Side-chain substitutions in a minibinder against a Streptomyces SseB domain

A binder at this site must cover a patchwork of aromatic and aliphatic side chains while accommodating the polar backbone groups and charges scattered among them. Burying the nonpolar surface is favorable, but stripping water from a polar group is costly unless a new partner replaces it. The target is an SseB protein N-terminal domain-containing protein from Streptomyces, and the sequence shown may be one domain of it.

Target sequence: MPLTEEIADMYAYEGDPAALIGEFRRTSVLVPVSDDALMTAEWGGIRWLYAFTDEDALNRFALTRGSAPETRWQYVSALGARLLDVVVPAVQGPAGVALDAGSEQGMLFPPAPGIVPDSVAVRTDDGDQAPPDPAAATRPGGERI

Starting minibinder, 63 residues: SDVEKFVKEFGPAAYFFVYWYKRSGLKYAKEEIKKLAKKLLSKSKDEDEKKFLREVLKELAKQ

A model of the two together, with the target as the first chain:
């Protein structure tokens, strides 16, 4: 089932989260870049990487950010799997992917177990347990810092 | 506030942050999840969405 149908099923309360994640991982998406850096936003202690299923979704989001209608954002193409397995672990602190942000059927892929590699997944109430380096961290599953 | 900016920028996708909290054991930022769920509940016109958000808020209140 294509990614757009998996997302629609999630909005209809009939979705399969595992199928959604798998389909996203196999889908090539557009990743906007500015000044050779990925476009991100931070909320809830998570850095959200923007990704878009097509140019129309990207351009609609650009308009909501105040870009002129004739402006075309630069982007690269990447598999969802590359975003989750390579790009997210390379970000400082907890990171996720926001797909088609601002659209009627956008989706989030947060730094959760089963979505991103376990080494960068977050499970704490306060979001303070993303260990940077085992040699620098006091312990992985601990209370507080 | 920053929750209002998140909801405005991310649109309907913001709901799925609360969904993944409940579904996947994503439990960091409990206070941020609570703020988001309350904001979405106040805006929602979907009875199934409201029911889910109320259940999440009840669960958070027990902790």
């Amino acid at each position: 089932m294509p990614l757009t149908e998996e997302i629609a099923d999630m909005y209809a309360y009939e979705g399969d989260p595992a199928a959604l994640i798998g389909e996203f991982r196999r889908t090539s998406v557009l990743v906007p870049v500015s000044d050779d850096a990925l476009m991100t936003a931070e909320w809830g202690g998570i850095r959200w990487l923007y990704a878009f299923t097509d140019e129309d979704a990207l351009n609609r989001f650009a308009l909501t950010r105040g870009s002129a209608p004739e402006t075309r954002w630069q982007y690269v193409s990447a598999l969802g799997a590359r975003l989750l397995d390579v790009v997210v672990p390379a970000v400082q602190g907890p990171a996720g992917v926001a797909l088609d942000a601002g659209s009627e059927q956008g989706m989030l892929f947060p730094p959760a177990p089963g979505i991103v590699p376990d080494s960068v997944a977050v499970r704490t109430d306060d979001g303070d347990q993303a260990p940077p380096d085992p040699a620098a961290a006091t312990r992985p599953g601990g209370e507080r810092i | 506030s920053d929750v209002e900016k998140f909801v405005k920028e991310f649109g309907p996708a913001a709901y799925f942050f609360v969904y993944w909290y409940k579904r996947s054991g994503l439990k960091y930022a409990k206070e941020e999840i609570k703020k988001l769920a309350k904001k979405l509940l106040s805006k929602s016109k979907d009875e199934d969405e409201k029911k889910f958000l109320r259940e999440v808020l009840k669960e958070l209140a027990k902790q």

None of these binders has been made or assayed, and all structures and binding effects are predictions. Each round applies substitutions to the template, the best design so far, and compares the variant with it.

Round 1. Y15P and R23P alter two residues in the binder's second helix that only graze target Tyr13 and Pro17, respectively. The variant scores far below the template, and both substitutions are dropped. Neither proline makes steady contact, and the binder shifts, gaining some packing but losing the backbone hydrogen bond between its Glu9 and target Gly102. Proline cannot donate a backbone hydrogen bond, so distortion of the helix is a likely cause.

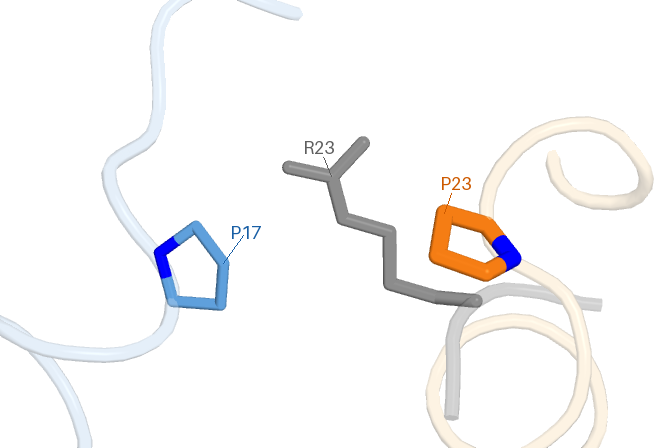
R23P near target Pro17, with the old side chain in gray, the new one in orange and target residues in blue. Only one of the repeated predictions is pictured each time, with dashes for its possible hydrogen bonds; a bond that most other predictions lack is treated as absent in the text.

Round 2. F10M replaces a first-helix ring that rests on target Trp48, Tyr50, Ala98 and Leu108, and D48K replaces a fourth-helix aspartate lying against target Tyr13. The modelled interaction gets stronger, and this variant becomes the template. Binder Met10 keeps all of that packing except Leu108, along with a backbone hydrogen bond to target Gly102, while binder Lys48 still meets target Tyr13. Flexible methionine may fit the aromatic pocket more comfortably, but the gain cannot be assigned to either substitution.

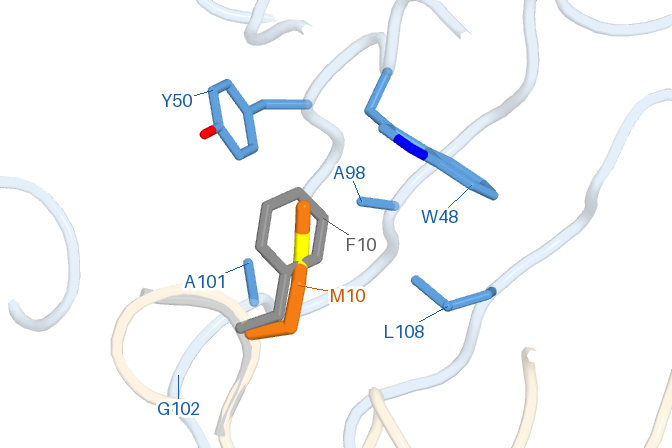
F10M among target Trp48, Tyr50, Ala98, Gly102 and Leu108.

Round 3. L26K and Y28I fall in the loop after the binder's second helix. Its Leu26 covers target Pro110 and Ala112, while its Tyr28 contacts target Gly44, Ile46 and Pro131 and hydrogen-bonds to the Gly44 backbone. The pair is expected to reduce affinity and is not kept. The lysine only brushes target Thr124, and the isoleucine meets target Val122 instead of the tyrosine's partners. Losing both nonpolar cover and a hydrogen bond plausibly explains the decline.

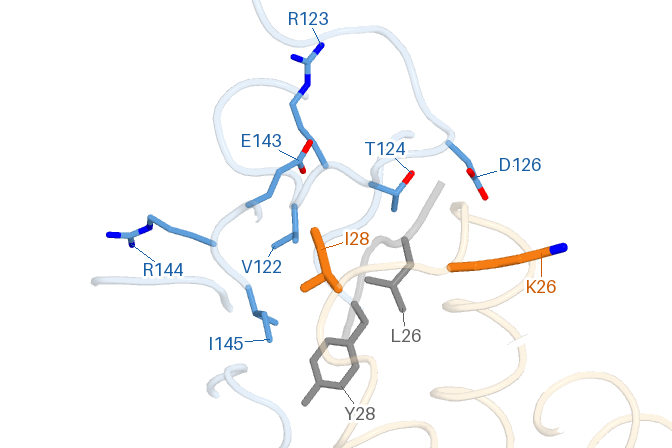
Y28I and L26K near target Val122, Arg123 and Thr124.

Round 4. G25F changes a binder loop glycine that skims target Val122 and Arg123, and E32A changes a third-helix glutamate with no steady contact. The variant scores below the template and is set aside. The phenylalanine reaches target Thr124, and the alanine settles against target Trp43 and Gly44. These added contacts do not explain the result, though the loop may need glycine's backbone freedom.

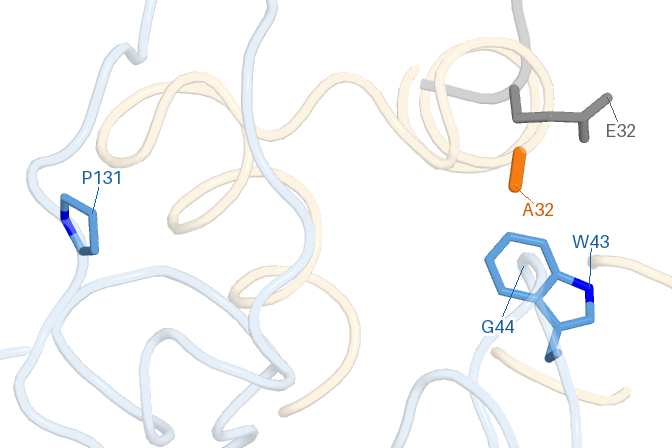
E32A beside target Trp43, Gly44 and Pro131.

Round 5. A13K and F16Y both lie in the second helix. Binder Ala13 sits against target Gly106, Met107 and Leu108 and forms a backbone hydrogen bond with target Tyr11, while binder Phe16 contacts target Met10, Tyr11 and Met107. The predicted interaction is much weaker, with no reliable binding pose, so the template stands. A long, charged lysine in a space fitted to a methyl group is the likelier cause.

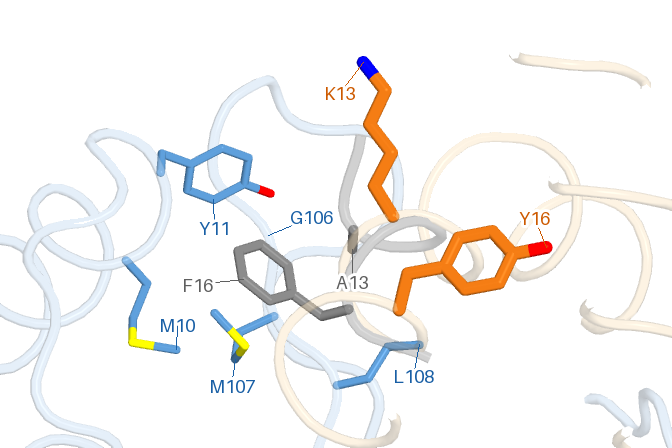
A13K and F16Y, overlaid on the template's pose, near target Met10, Tyr11, Met107 and Leu108.

Round 6. F17V and W20M replace two rings on the second helix. Binder Phe17 engages target Trp43, Ile46, Trp48 and Leu108. Binder Trp20 covers target Pro17, Ile21, Pro110 and Ile115 and hydrogen-bonds to the target Leu108 backbone. Expected affinity falls sharply, and the pair is rejected. No dependable pose emerges, probably because the smaller side chains leave nonpolar surface uncovered and methionine cannot replace the indole's hydrogen bond.

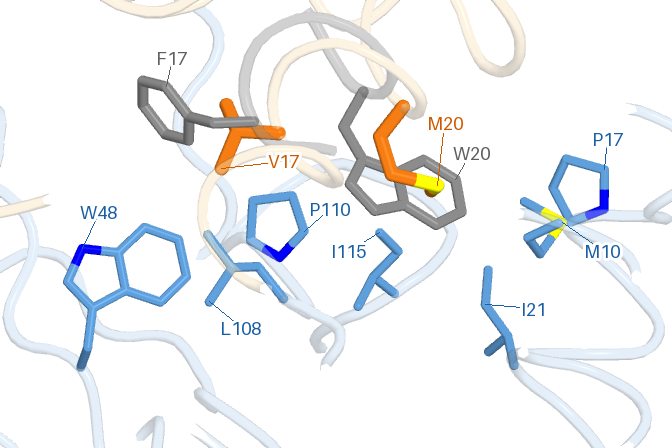
W20M and F17V near target Pro17, Ile21, Trp48, Leu108 and Pro110.

Round 7. F6L and F17D alter binder phenylalanines in the first and second helices, both of which lean on target Trp43 and Trp48. The variant scores far below the template and is discarded. Its placement is uncertain. Aspartate would bring a charge into a nonpolar patch, and leucine offers the tryptophans less flat surface, so either could be responsible.

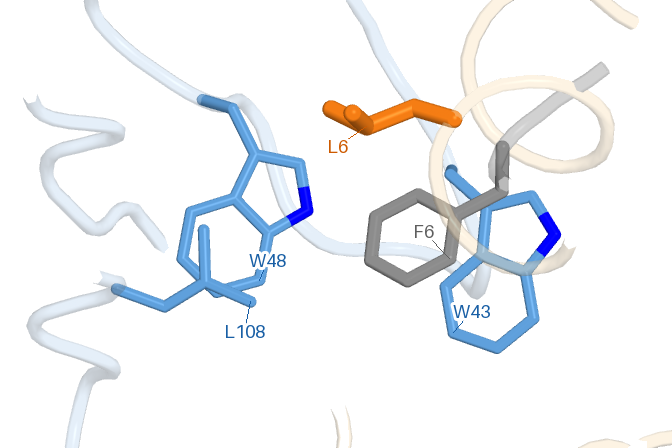
F6L, overlaid on the template's pose, beside target Trp43, Trp48 and Leu108.

Round 8. E9Y replaces a first-helix glutamate that forms a salt bridge with target Arg65, hydrogen-bonds to target Tyr50 and touches target Phe61. E49L replaces a fourth-helix glutamate linked to target Tyr13 by a backbone hydrogen bond. The modelled interaction is essentially unchanged, and the template is retained. The new tyrosine lies against target Arg65 and preserves the backbone bond to target Gly102, while the leucine only grazes target Tyr13. The lost polar contacts appear dispensable, or are offset by the new packing.

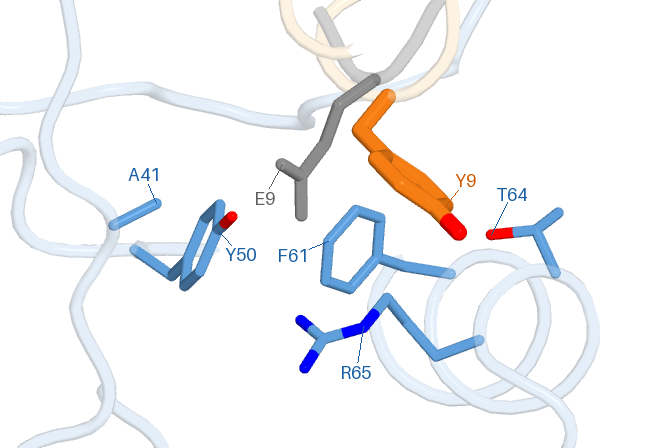
E9Y near target Tyr50, Phe61 and Arg65.

Round 9. F6L returns, this time with A13E. The binder's original phenylalanine contacts target Trp43 and Trp48, and its alanine lies close against target Gly106, Met107 and Leu108. The pair is expected to reduce affinity greatly and is dropped. The model cannot place this binder with confidence. Glutamate probably brings too much bulk and charge to the alanine's snug site, although the lost ring may also contribute.

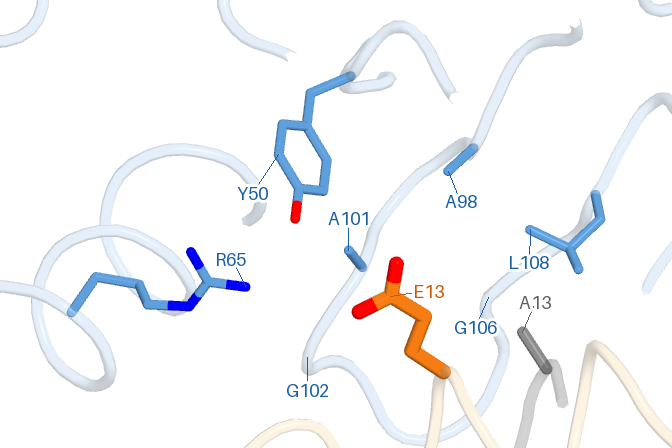
A13E near target Ala98, Ala101, Gly106 and Leu108.

Round 10. F16Y is now paired with A29P. Binder Phe16 rests on target Met10, Tyr11 and Met107, whereas binder Ala29, in a loop, has no steady partner. The variant scores above the template and replaces it. The tyrosine retains the ring's packing and adds hydrogen bonds to the backbone of target Met10 and Tyr11, a plausible source of the gain. The proline makes no steady contact but could stiffen the loop. Tolerance of tyrosine here points to A13K as the problem in round 5.

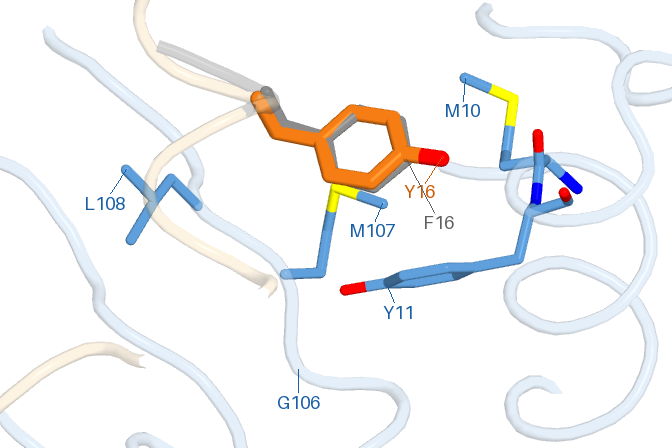
F16Y beside target Met10, Tyr11 and Met107.

Round 11. V3F changes a first-helix valine in light contact with target Trp43, and K27I changes a binder loop lysine lying along target Arg123 and Thr124. The modelled interaction gets much weaker, so neither is carried forward. Without a trustworthy pose, the cause is unclear. The added ring may crowd the first helix, or branched isoleucine may suit this polar edge poorly.

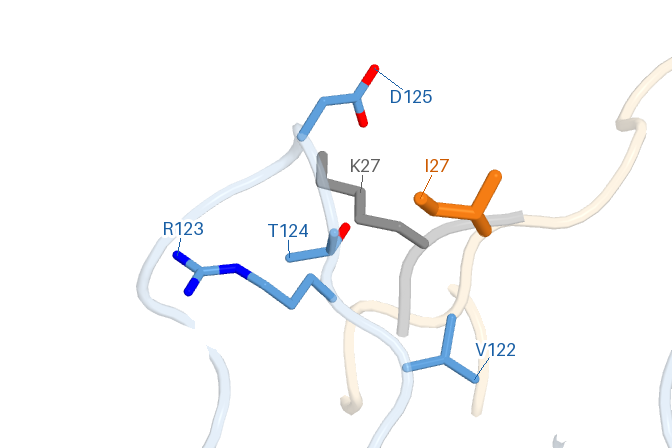
K27I near target Val122, Arg123, Thr124 and Asp125.

Round 12. F6I and K27E revisit the binder's ring on target Trp43 and Trp48 and its lysine on target Arg123 and Thr124. The variant scores far below the template, which stays in place. No convincing pose is found. Isoleucine may cover the tryptophans poorly, and glutamate may be repelled by nearby target aspartates despite the arginine, but the two effects cannot be separated.

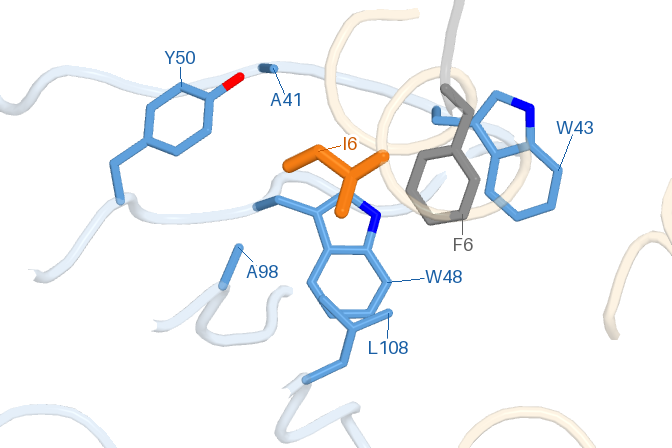
F6I, overlaid on the template's pose, near target Trp43, Trp48 and Tyr50.

Round 13. F6H again alters the binder's ring on target Trp43 and Trp48, while Y19L replaces a second-helix tyrosine touching target Met10 and Pro17. A large loss of affinity is predicted, and the pair is rejected. The binding arrangement is unresolved. Histidine is aromatic but smaller and more polar than phenylalanine. Every replacement of binder Phe6 so far accompanies a steep decline, suggesting that it matters, though none is tested alone.

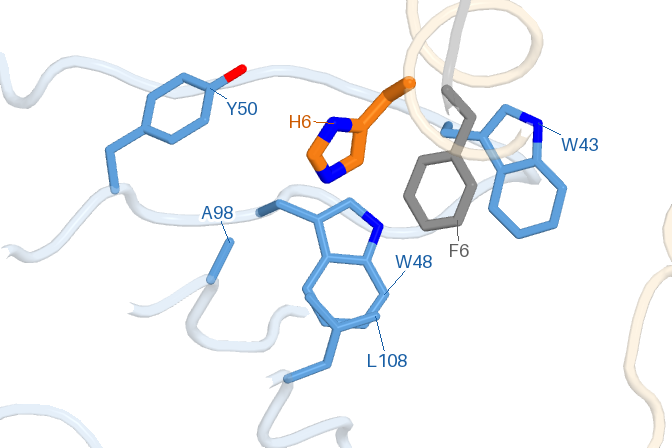
F6H, overlaid on the template's pose, near target Trp43, Trp48 and Leu108.

Round 14. S1I changes the binder's first residue, which has no steady contact, and G11S changes the glycine between its first two helices, which skims target Gly102. The predicted interaction weakens greatly, and the template is unchanged. No pose is reliable, and the sparse original contacts do not explain why. The tight turn may require a backbone conformation that glycine adopts more easily than serine.

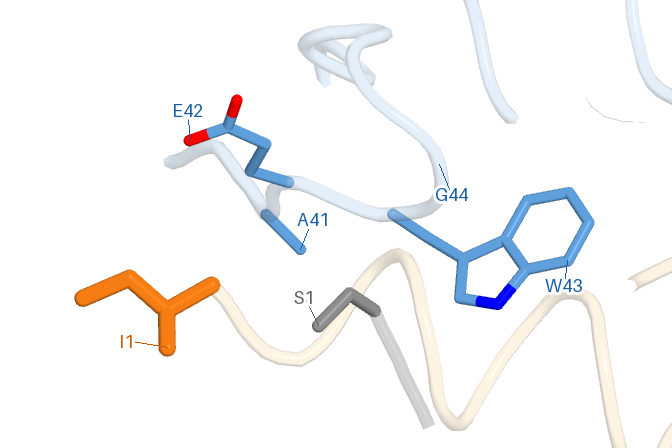
S1I, overlaid on the template's pose, near target Glu42, Trp43 and Gly44.

Round 15. A13Y replaces the binder's alanine against target Gly106, Met107 and Leu108, and E49L again replaces the glutamate whose backbone bonds to target Tyr13. The variant scores far below the template and is discarded. The leucine keeps that bond. The tyrosine reaches further, to target Trp43, Ala98, Leu99 and Ala101, hydrogen-bonding to the backbone of the last two. However, the binder shifts, and its Glu9 loses its links to target Tyr50, Arg65 and Gly102. Since E49L is tolerated in round 8, the bulky ring probably wedges the binder out of position.

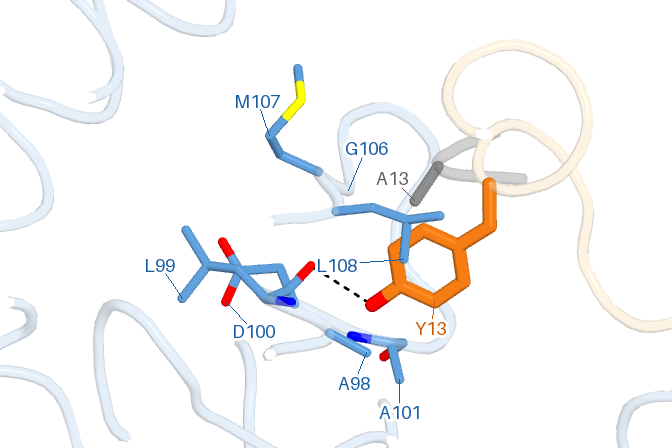
A13Y among target Ala98, Leu99, Ala101, Met107 and Leu108.

Round 16. A13K and F17H change neighbors on one face of the second helix: the alanine on target Gly106, Met107 and Leu108, and the phenylalanine on target Trp43, Ile46, Trp48 and Leu108. The pair is expected to reduce affinity sharply and is not kept. The model yields no credible pose. Both substitutions bring polarity into the nonpolar center, and the lysine probably adds crowding.

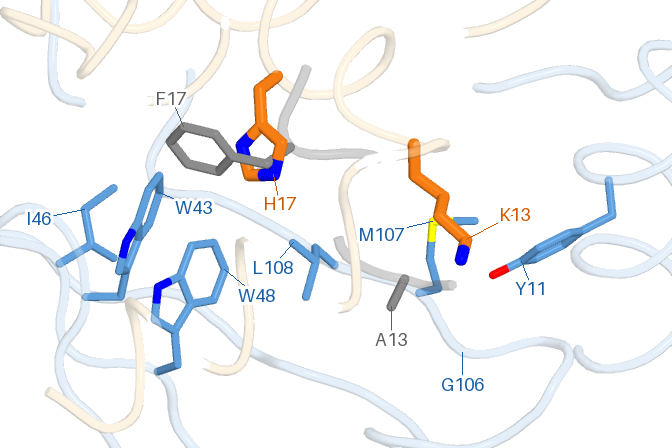
A13K and F17H, overlaid on the template's pose, near target Trp43, Ile46, Trp48 and Leu108.

Round 17. E9V replaces the binder's glutamate that pairs with target Arg65 and hydrogen-bonds to target Tyr50. S24G replaces a binder loop serine that brushes target Ala112. The modelled interaction gets stronger, and the variant becomes the template. The valine contacts target Phe61 and Ile145 and keeps the backbone bond to target Gly102. The glycine lightly touches target Ala112 and Pro113, and binder Leu26 gains target Pro111. As in round 8, the salt bridge seems unnecessary. Nonpolar packing, a more relaxed loop or both may account for the gain.

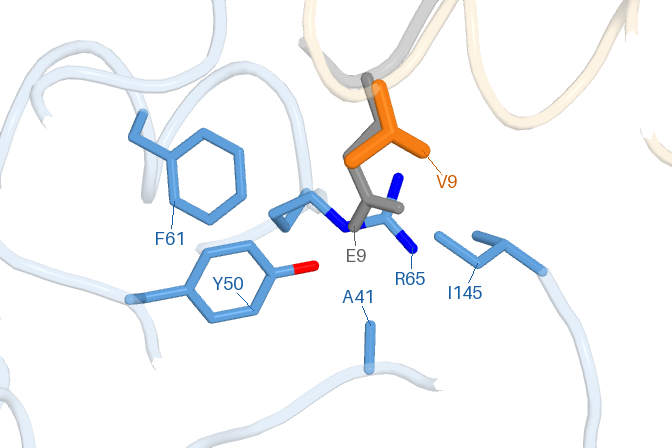
E9V near target Tyr50, Phe61, Arg65 and Ile145.

Round 18. F17Y adds a hydroxyl to the binder's ring on target Trp43, Ile46, Trp48 and Leu108, and K48S shortens its lysine against target Tyr13. The variant scores below the template and is dropped. The tyrosine keeps the packing and adds a hydrogen bond to the target Gly44 backbone, and the serine still meets target Tyr13. Among other rearrangements, binder Phe6 loses target Trp48, and binder Val9 loses target Ile145. Accommodating the hydroxyl may disturb its neighbors, but the shorter serine could also be responsible.

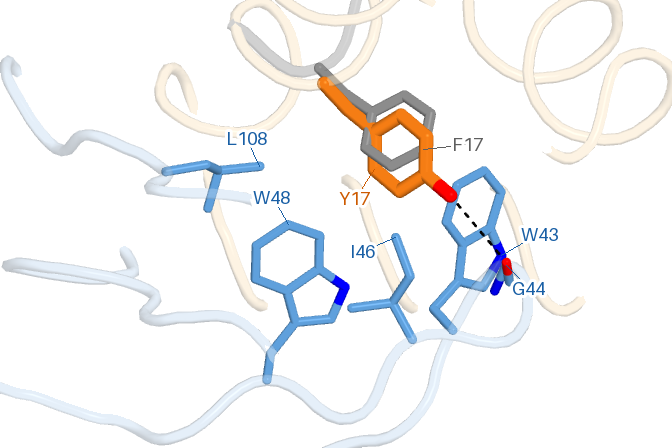
F17Y among target Trp43, Gly44, Ile46, Trp48 and Leu108.

The best design overall comes from round 17 and carries E9V, F10M, F16Y, S24G, A29P and D48K. It scores far above the starting design, and its predicted interface is confident.

Final sequence: SDVEKFVKVMGPAAYYFVYWYKRGGLKYPKEEIKKLAKKLLSKSKDEKEKKFLREVLKELAKQ

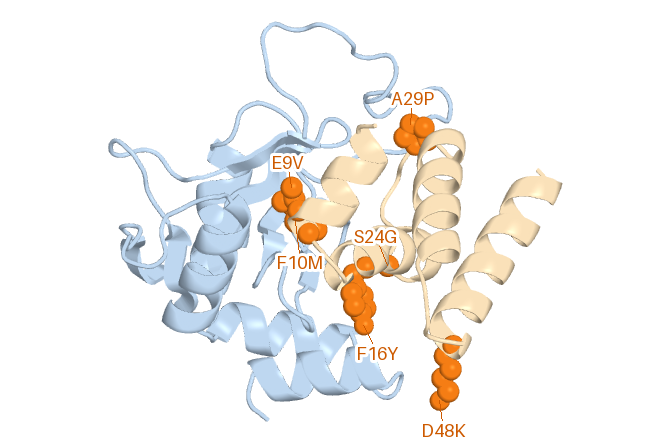
The final complex, with the target in pale blue, the binder in pale orange and side chains that differ from the start as orange spheres.

Because the substitutions come in pairs, preferences at single positions remain inferences. The predictions favor a nonpolar center, with binder Phe6 and Phe17 on target Trp43 and Trp48, methionine at binder position 10 on target Trp48 and Ala98, and a side chain as small as alanine at binder position 13 against target Gly106 through Leu108. Binder Tyr16 and Trp20 combine ring packing with hydrogen bonds to the target backbone, the former at Met10 and Tyr11 and the latter at Leu108. Binder position 9 accepts a nonpolar valine, and its backbone, like that of position 10, bonds to target Gly102.

At the margins, the predictions favor keeping binder Leu26 on target Pro110 through Ala112, binder Lys27 along target Arg123 and Thr124, and binder Tyr28 at target Gly44 and Ile46. They also favor glycines at binder positions 11, 24 and 25. They disfavor prolines within the second helix, bulk or charge at binder position 13, and smaller or more polar replacements for binder Phe6, Phe17 and Trp20. An added contact appears useful only when the surrounding interface can hold its fit.